The target is a DUF2188 domain-containing protein from Halobacteria.

Target sequence: MSEEIRCWLVEREYDDKGLVTLTYATPDGESVYRRELAASAASGVTAAKELTPDKLEGVADEETRDRYATEADRTASNYDPDEPI

Starting antibody Fv, with VH and VL each numbered sequentially: VH: EVQLVESGGALVQPGRSLRLSCAASGFTFSDHAMHWVRQAPGKGLEWVSGIYGDGSSLGYADSVKGRFTISRDNAKNSLYLQVNSLRAEDTALYYCVKFDIRISIFRGIVYREDYWGQGTLVTVSS VL: DIVMTQFPLSLPVTPGEPASISCRSSQSLDLFKGYYLVDWYLQKPGQSPQLLIYLVSNRASGVPDRFSGSGSGTDFTLKISRVEAEDVGVYYCMQSLSLYTFGQGTRLEIK

Structure prediction before any mutation:
């Protein structure tokens, strides 16, 4: 049985495709979960998600992994896991 | 440079149909949502419909739902609006619009630009 | 559908005086905490609409700093600190959170 890993919000984007993209990363920035939402459904997004490893994808680019680790640490420092952001 | 050119507007009788077209250039058309906005003579702006880059419908204004169909042909860089069962209140200048927006909260990016065509006039008159 | 209600619908102003236009939505317009999908347009006589203010308070390219926007939740305001003759036209707010809806327009006139 896979144990859950707490992942923190590291990207929130909205663009010309008309969708919100959310990226949650493991604290080390090595793995991510990405999600797309309609703009009207994007409010109330929380700072963290508890995810099993099978839902995560590896981050190939070292610069991106470092950025996500930094942003995950920042999100974790500023918000409780269930806090809307 | 982004260019949007509408065509297909005409003088027609009530109950008839038209197909409006918008030729797009200067950007990767399939990557962007596209929209129709209309303005009746002497009246305000009304969003009519939008369509996502993949061709799925973004939606329709209640005033046109069931009568108008938005579509696109990404191979031809073209946006369409099929306007059926036309009524006098559909008389308007119809704009093709690209609402560019990019927000990336964690990277501090906030970008917004409009691109509007010059419009194509639909007149519905007996 | 989200309704955008503007007030006032007609706004006569003496040149050099401030002007304020309000827009109220039928529901909250936040996309992200602190980010609201509300834009303001100006349509000058005989012209196509032009983007004036986006995301509540950001001035579009080339827009003078006498224009400013503010608001949150359901209540948004466009302000002109000192009205000039070139500011004549119809002002629209627009929401883009759920579909797209324009307000009715506010006609600004010099009196």
């Amino acid at each position: 049985m896979s144990e859950e890993i707490r992942c923190w919000l590291v990207e929130r984007e909205y663009d010309d495709k008309g969708l919100v993209t959310l990226t949650y990363a493991t604290p080390d920035g090595e793995s991510v979960y990405r999600r797309e939402l309609a703009a009207s459904a994007a409010s109330g997004v929380t700072a963290a998600k508890e995810l099993t490893p099978d839902k995560l994808e590896g981050v190939a680019d070292e610069e991106t992994r470092d950025r996500y680790a930094t942003e995950a640490d920042r999100t974790a420092s500023n918000y409780d896991p269930d806090e809307p952001i | 440079e982004v260019q949007l050119v509408e065509s297909g507007g005409a003088l027609v009788q009530p109950g008839r149909s038209l197909r409006l077209s918008c030729a797009a250039s200067g950007f990767t058309f399939s990557d962007h949502a596209m929209h129709w906005v209309r303005q009746a003579p002497g009246k305000g702006l009304e969003w009519v419909s939008g369509i996502y880059g993949d061709g799925s419908s973004l939606g329709y204004a209640d005033s046109v739902k069931g009568r108008f169909t938005i579509s696109r042909d990404n191979a031809k860089n073209s946006l369409y609006l099929q306007v059926n069962s036309l009524r006098a209140e559909d008389t308007a200048l119809y704009y093709c619009v690209k609402f560019d927006i990019r927000i990336s909260i964690f990277r501090g990016i906030v970008y917004r630009e409009d691109y509007w065509g010059q419009g194509t006039l639909v007149t519905v008159s007996s | 559908d989200i309704v955008m209600t503007q007030f006032p619908l007609s706004l006569p102003v003496t040149p050099g005086e401030p002007a304020s236009i309000s827009c109220r939505s039928s529901q909250s317009l936040d996309l992200f905490k602190g980010y609201y999908l509300v834009d303001w347009y100006l349509q000058k006589p005989g012209q196509s609409p032009q983007l004036l203010i986006y995301l509540v308070s950001n001035r579009a390219s080339g827009v003078p700093d006498r224009f400013s926007g503010s608001g949150s939740g359901t209540d948004f305001t466009l302000k002109i600190s000192r009205v000039e003759a070139e500011d004549v036209g119809v002002y629209y707010c627009m929401q883009s959170l759920s579909l797209y809806t324009f307000g009715q327009g506010t006609r600004l006139e010099i009196k």

All structures and binding changes below are computer predictions, not measurements.

## Mutant 1: VH Y52R

VH Tyr52, in CDR-H2, rested against the target's Lys17 and Gly18. Y52R was predicted to stabilize the complex, and this mutant became the incumbent. The arginine hydrogen-bonded to the backbone of Lys17, suggesting that a long donor side chain suits this loop better than a ring.

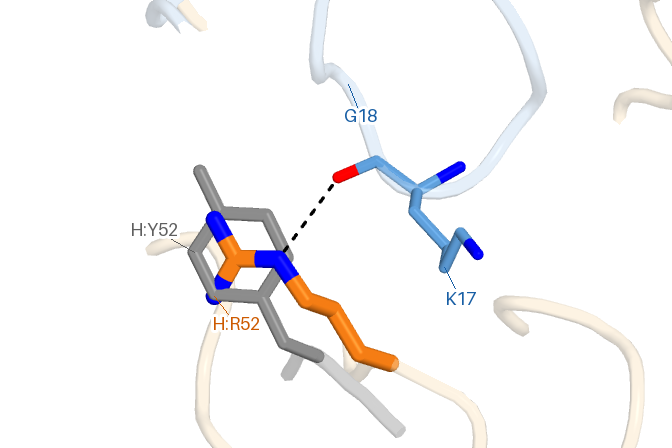
VH Y52R beside target Lys17 and Gly18, with the old side chain gray, the new one orange and target residues blue. Only one of the repeated predictions is pictured each time, with dashes for its possible hydrogen bonds; the discussion ignores those that don't recur across predictions.

## Mutant 2: VL L37R

VL Leu37, in CDR-L1, packed against the target's Tyr14. With L37R, predicted affinity fell sharply. The antibody could not be placed on the target with confidence, so the new contacts are unknown. A long, charged side chain probably fits poorly in the nonpolar packing around Tyr14.

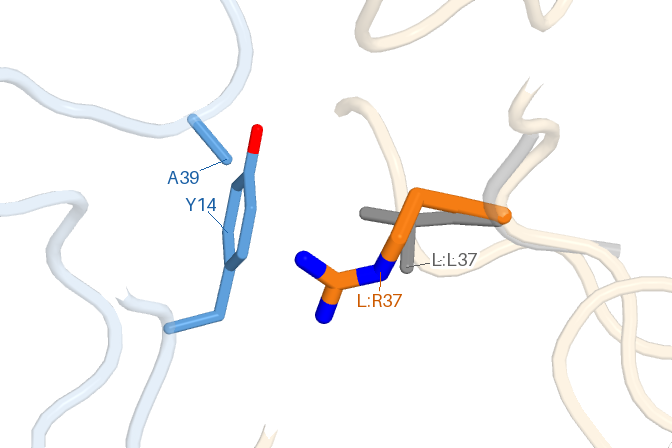
VL L37R with target Tyr14 and Ala39.

## Mutant 3: VH A33L/R107T

VH Ala33 touched the target's Asp16 and hydrogen-bonded to it through the backbone. VH Arg107 formed a salt bridge with target Glu11, close to the like-charged Arg67.

Modelled engagement waned with A33L/R107T. The leucine reached both Asp16 and Lys17, but the threonine made no lasting contact, and VH Arg52 lost its hydrogen bond. Either crowding at the target loop or the missing salt bridge could be responsible.

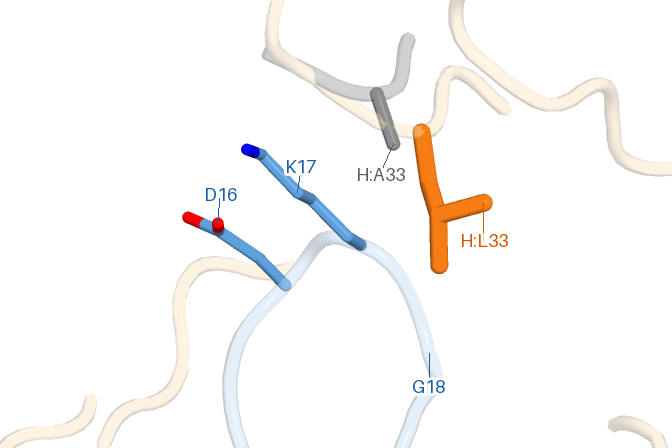
VH A33L with target Asp16, Lys17 and Gly18.

## Mutant 4: VL K33P

VL Lys33 only grazed the target's Arg12 and Ile85. When K33P was tried, predicted binding rose, making this the new incumbent. The proline settled against Ile85. It may have helped by stiffening CDR-L1, by removing a positive charge near Arg12, or both.

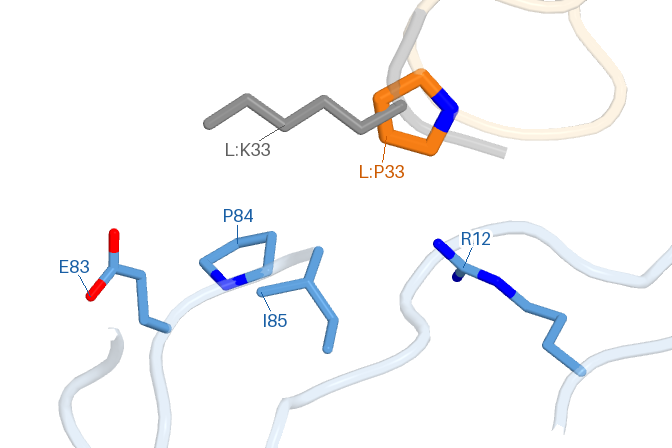
VL K33P with target Arg12, Glu83, Pro84 and Ile85.

## Mutant 5: VH I101L/I105A

In CDR-H3, VH Ile101 lay along the target's Tyr14, Asp15 and Asp16, while VH Ile105 packed against target Arg12 and paired with its backbone.

I101L/I105A destabilized the modelled complex. The leucine packed only against Tyr14, though it had a backbone bond to Asp16. The alanine kept its Arg12 contacts and added a hydrogen bond to Glu11. Thinner packing at position 101 is a plausible cause, but the changes were not separated.

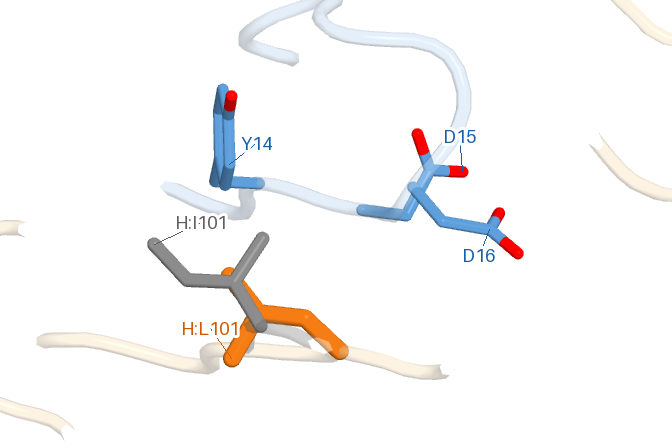
VH I101L with target Tyr14, Asp15 and Asp16.

## Mutant 6: VL F32M

VL Phe32 sat against the target's Arg12, Tyr14 and Val20. With F32M, computed affinity dropped. Methionine retained only Arg12, although VL Leu31 picked up Val20. A flat, nonpolar ring seems to span this patch better than a flexible chain.

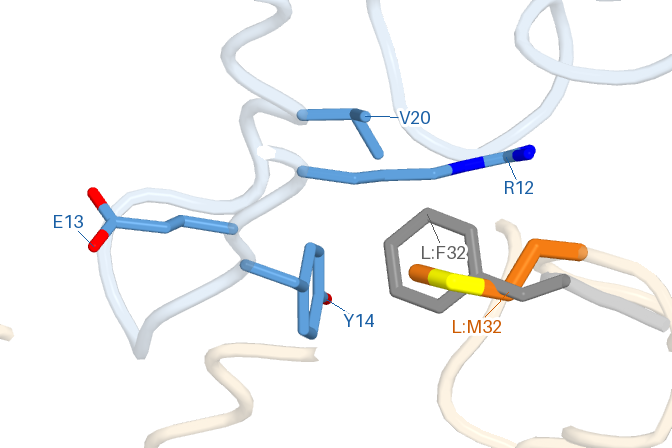
VL F32M with target Arg12, Glu13, Tyr14 and Val20.

## Mutant 7: VH R52S/F106I

VH Arg52 touched the target's Lys17 and bonded to its backbone. VH Phe106 covered target Leu9 through Arg12, plus the helix residue Glu71.

Predicted engagement by R52S/F106I waned steeply. The serine had no stable contact, the isoleucine packed only against Glu11 and Glu71, and VH Ala33 let go of target Asp16. Serine is probably too short to stand in for arginine, though isoleucine may share the blame.

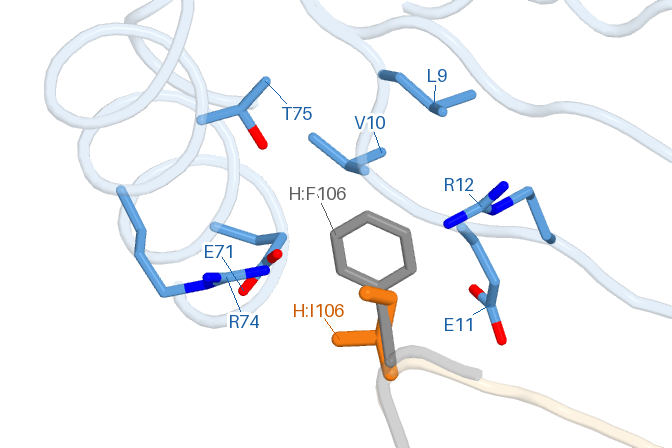
VH F106I with target Leu9 through Arg12, Glu71, Arg74 and Thr75.

## Mutant 8: VL L31E/L37E

VL Leu31 and Leu37 both leaned on the target's Tyr14, and Leu31 also met target Ala39. L31E/L37E sent predicted binding far down and left no reliable bound structure. Burying carboxylates is costly, especially against an acidic target. Together with L37R, this suggests that the area around Tyr14 tolerates charge of either sign poorly.

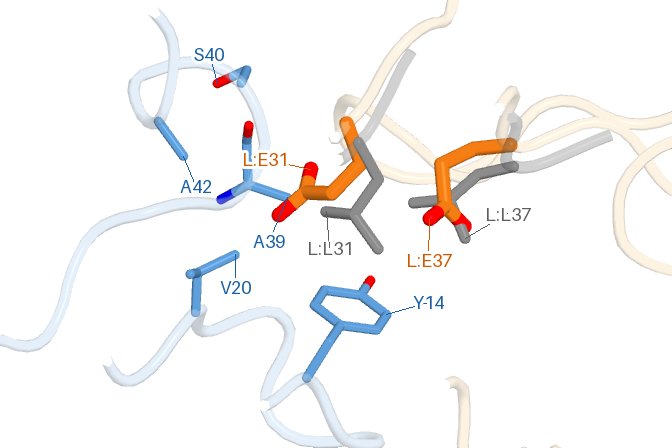
VL L31E/L37E laid onto the earlier design's pose, with target Tyr14, Val20, Ala39, Ser40 and Ala42.

## Mutant 9: VL P33L

VL Pro33 rested on the target's Ile85. P33L was computed to destabilize the complex. Leucine touched Ile85 too, so the contacts do not explain the difference. Since both residues are uncharged, proline's advantage here may lie in restraining the loop.

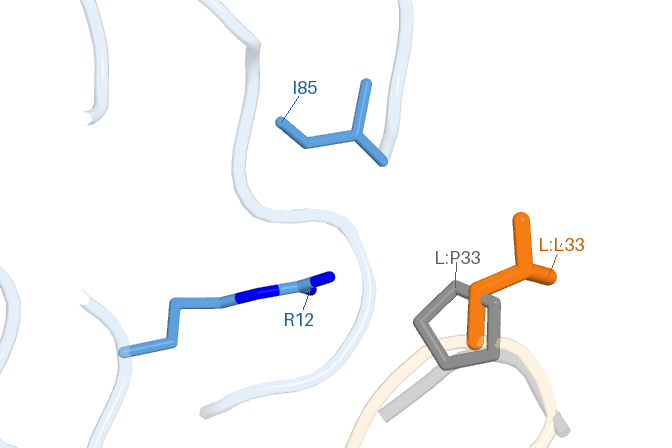
VL P33L with target Arg12 and Ile85.

## Mutant 10: VH R52Y, VL S96I

VH Arg52 held the backbone of target Lys17, and VL Ser96 brushed target Tyr14. With R52Y/S96I, predicted affinity fell heavily.

The restored tyrosine touched Lys17 without the hydrogen bond, and the isoleucine remained marginal. VH Ala33 lost target Asp16, and VL Leu97 lost target Ala39. The reversion probably undid the first mutant's gain, and S96I may have added to the cost.

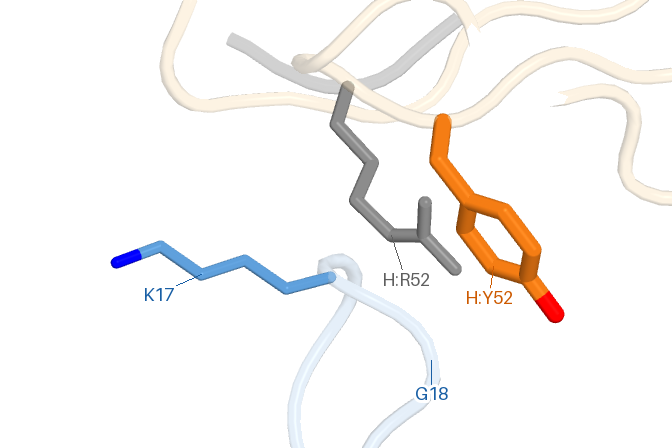
VH R52Y with target Lys17 and Gly18.

## Mutant 11: VH L58S, VL F32Y

VH Leu58 skimmed the target's Asp16 and Lys17, while VL Phe32 packed against target Arg12, Tyr14 and Val20. Engagement by L58S/F32Y was predicted to be much weaker.

The serine lost touch with the target, and VH Arg52 lost its hydrogen bond. The new tyrosine met Arg12 and Ile85 but left Tyr14 and Val20. Its hydroxyl may have pushed the ring out of place, though L58S could also have contributed.

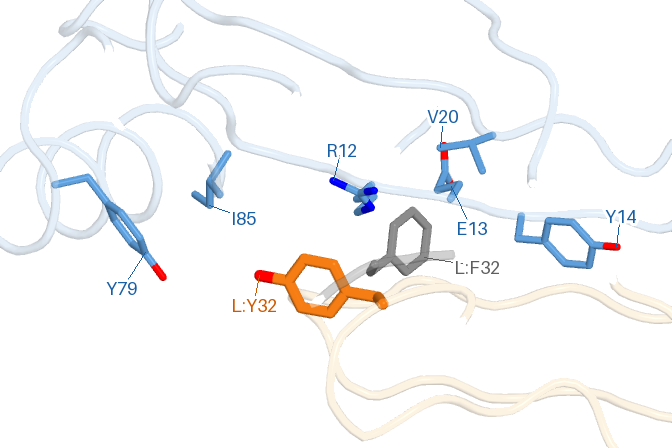
VL F32Y with target Arg12, Glu13, Tyr14, Val20, Tyr79 and Ile85.

## Mutant 12: VH F106A

VH Phe106 spanned the target's Leu9 through Arg12 and Glu71. When F106A was tried, predicted binding held about steady, and the incumbent stayed.

The alanine packed only against Glu11 and Glu71, but VH positions 104 to 106 gained hydrogen bonds to Glu11. These may have offset the lost packing. Either way, the ring appeared dispensable.

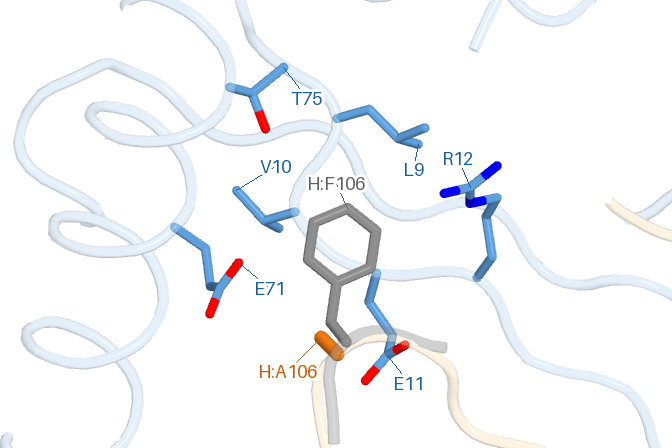
VH F106A with target Leu9 through Arg12, Glu71 and Thr75.

## Mutant 13: VH R52K

VH Arg52 lay against target Lys17 and donated a hydrogen bond to its backbone. R52K destabilized the predicted complex. The lysine hardly reached Lys17, which suggests that arginine's length and guanidinium group mattered more than positive charge alone.

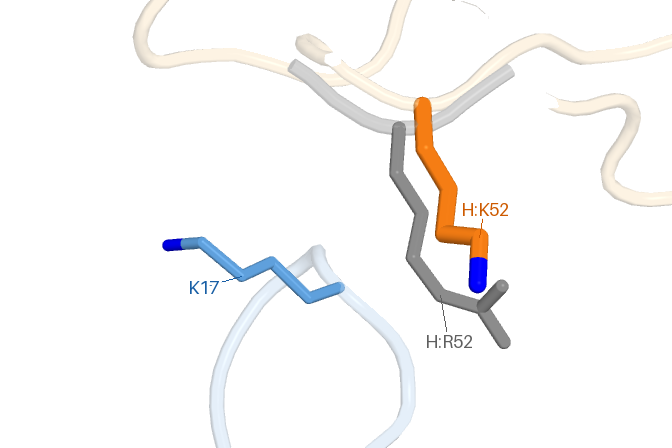
VH R52K with target Lys17.

## Mutant 14: VL L97H

VL Leu97, in CDR-L3, met Ala39 and Ser40 on a target helix. With L97H, modelled affinity stayed roughly where it was, and the change was not kept. Histidine made the same contacts, so this site seems permissive. Elsewhere, VH Arg107 lost a salt bridge to target Glu13 at no evident cost.

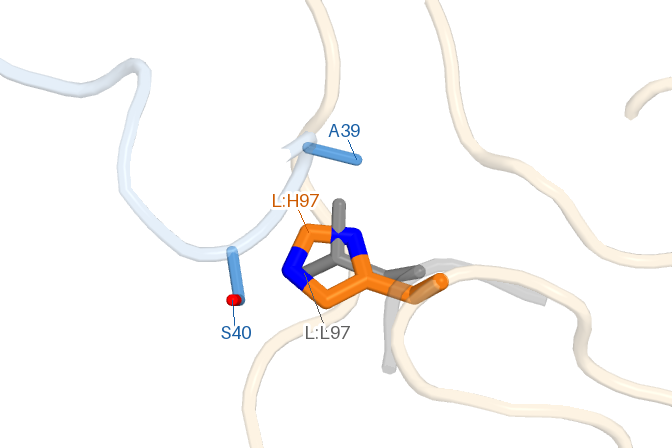
VL L97H with target Ala39 and Ser40.

## Mutant 15: VH F99Y, VL S98G

VH Phe99 made glancing contact with target Asp16, as did VL Ser98 with target Ser40. Computed engagement by F99Y/S98G waned. The tyrosine stayed peripheral and the glycine made no firm contact. Such small differences do not explain the result, though either change might have disturbed the loops.

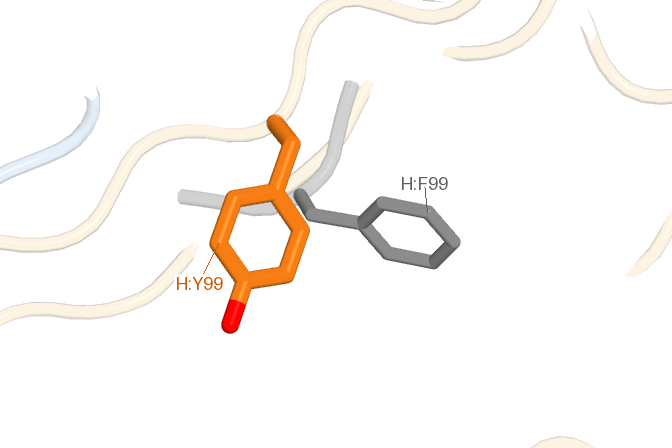
VH F99Y, with no target residue near enough to be drawn.

## Mutant 16: VH I101T/R107N

VH Ile101 packed along the target's Tyr14 to Asp16. VH Arg107 bridged to target Glu13 and lay against target Arg67. With I101T/R107N, binding dropped steeply in the model.

The threonine had a backbone bond to Asp16 but packed only against Tyr14, as leucine had. The asparagine merely brushed Glu11, Glu13 and Arg67. Lost packing and the lost salt bridge are both plausible causes.

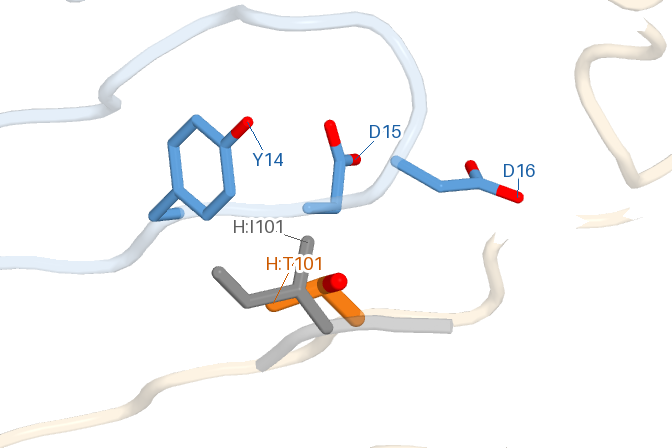
VH I101T with target Tyr14, Asp15 and Asp16.

## Mutant 17: VH I105V/F106L

VH Ile105 paired with the target's Arg12, and VH Phe106 covered target Leu9 through Arg12 and Glu71. I105V/F106L was predicted to stabilize the complex and became the incumbent.

The valine kept the Arg12 contacts, and VH positions 104 to 106 hydrogen-bonded to Glu11. The leucine packed against Glu11 and the helix residues Arg67, Tyr68 and Glu71. VH Ala33 and Arg52 lost contacts with the target's Asp16 and Lys17. Glu11 bonds had also appeared in mutants that did not improve, so the added helix packing may be the difference, although neither change was tested alone.

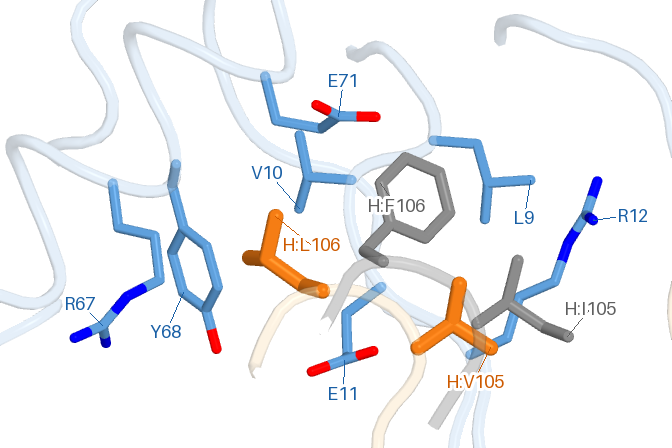
VH I105V/F106L with target Leu9 through Arg12, Arg67, Tyr68 and Glu71.

## What this target wants

The best design carried VH Y52R/I105V/F106L and VL K33P. It had a confidently modelled interface and was predicted to bind far better than the starting antibody.

Final sequence: VH: EVQLVESGGALVQPGRSLRLSCAASGFTFSDHAMHWVRQAPGKGLEWVSGIRGDGSSLGYADSVKGRFTISRDNAKNSLYLQVNSLRAEDTALYYCVKFDIRISVLRGIVYREDYWGQGTLVTVSS VL: DIVMTQFPLSLPVTPGEPASISCRSSQSLDLFPGYYLVDWYLQKPGQSPQLLIYLVSNRASGVPDRFSGSGSGTDFTLKISRVEAEDVGVYYCMQSLSLYTFGQGTRLEIK

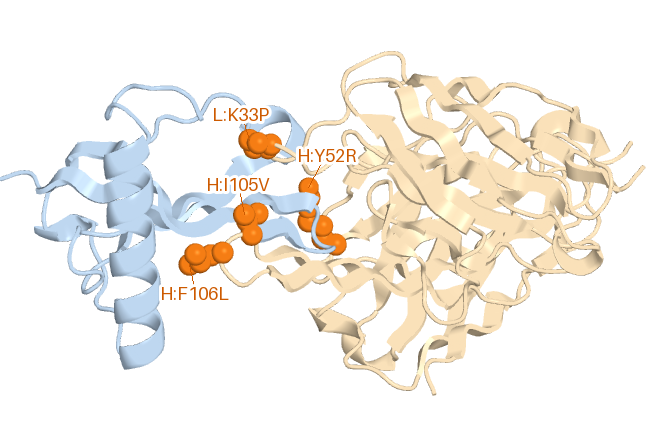
The final complex, with the target pale blue, the binder pale orange and side chains that differ from the start as orange spheres.

The predictions favor a CDR-H3 that runs along the target's Glu11 to Asp16. VH Ile101, Ile103 and Val105 paired their backbones with target Asp16, Tyr14 and Arg12, respectively, while VH His32 bonded to Asp16 and VH Ser104 to Glu11. Leucine at VH 106, alongside Val105, reached the nearby helix. Ile101 and Arg107 look worth keeping in VH, though they were only replaced in double mutants.

Around target Tyr14, the models favor nonpolar side chains: leucine at VL 31 and 37, and phenylalanine at VL 32. Arginine was the preferred residue at VH 52 and proline at VL 33, although neither was among the final model's firm contacts. VL 97 accepted either leucine or histidine.

The predictions argue against putting charge on the VL leucines beside Tyr14, replacing VL Phe32 with methionine or tyrosine, and giving up VH Arg52, even for lysine.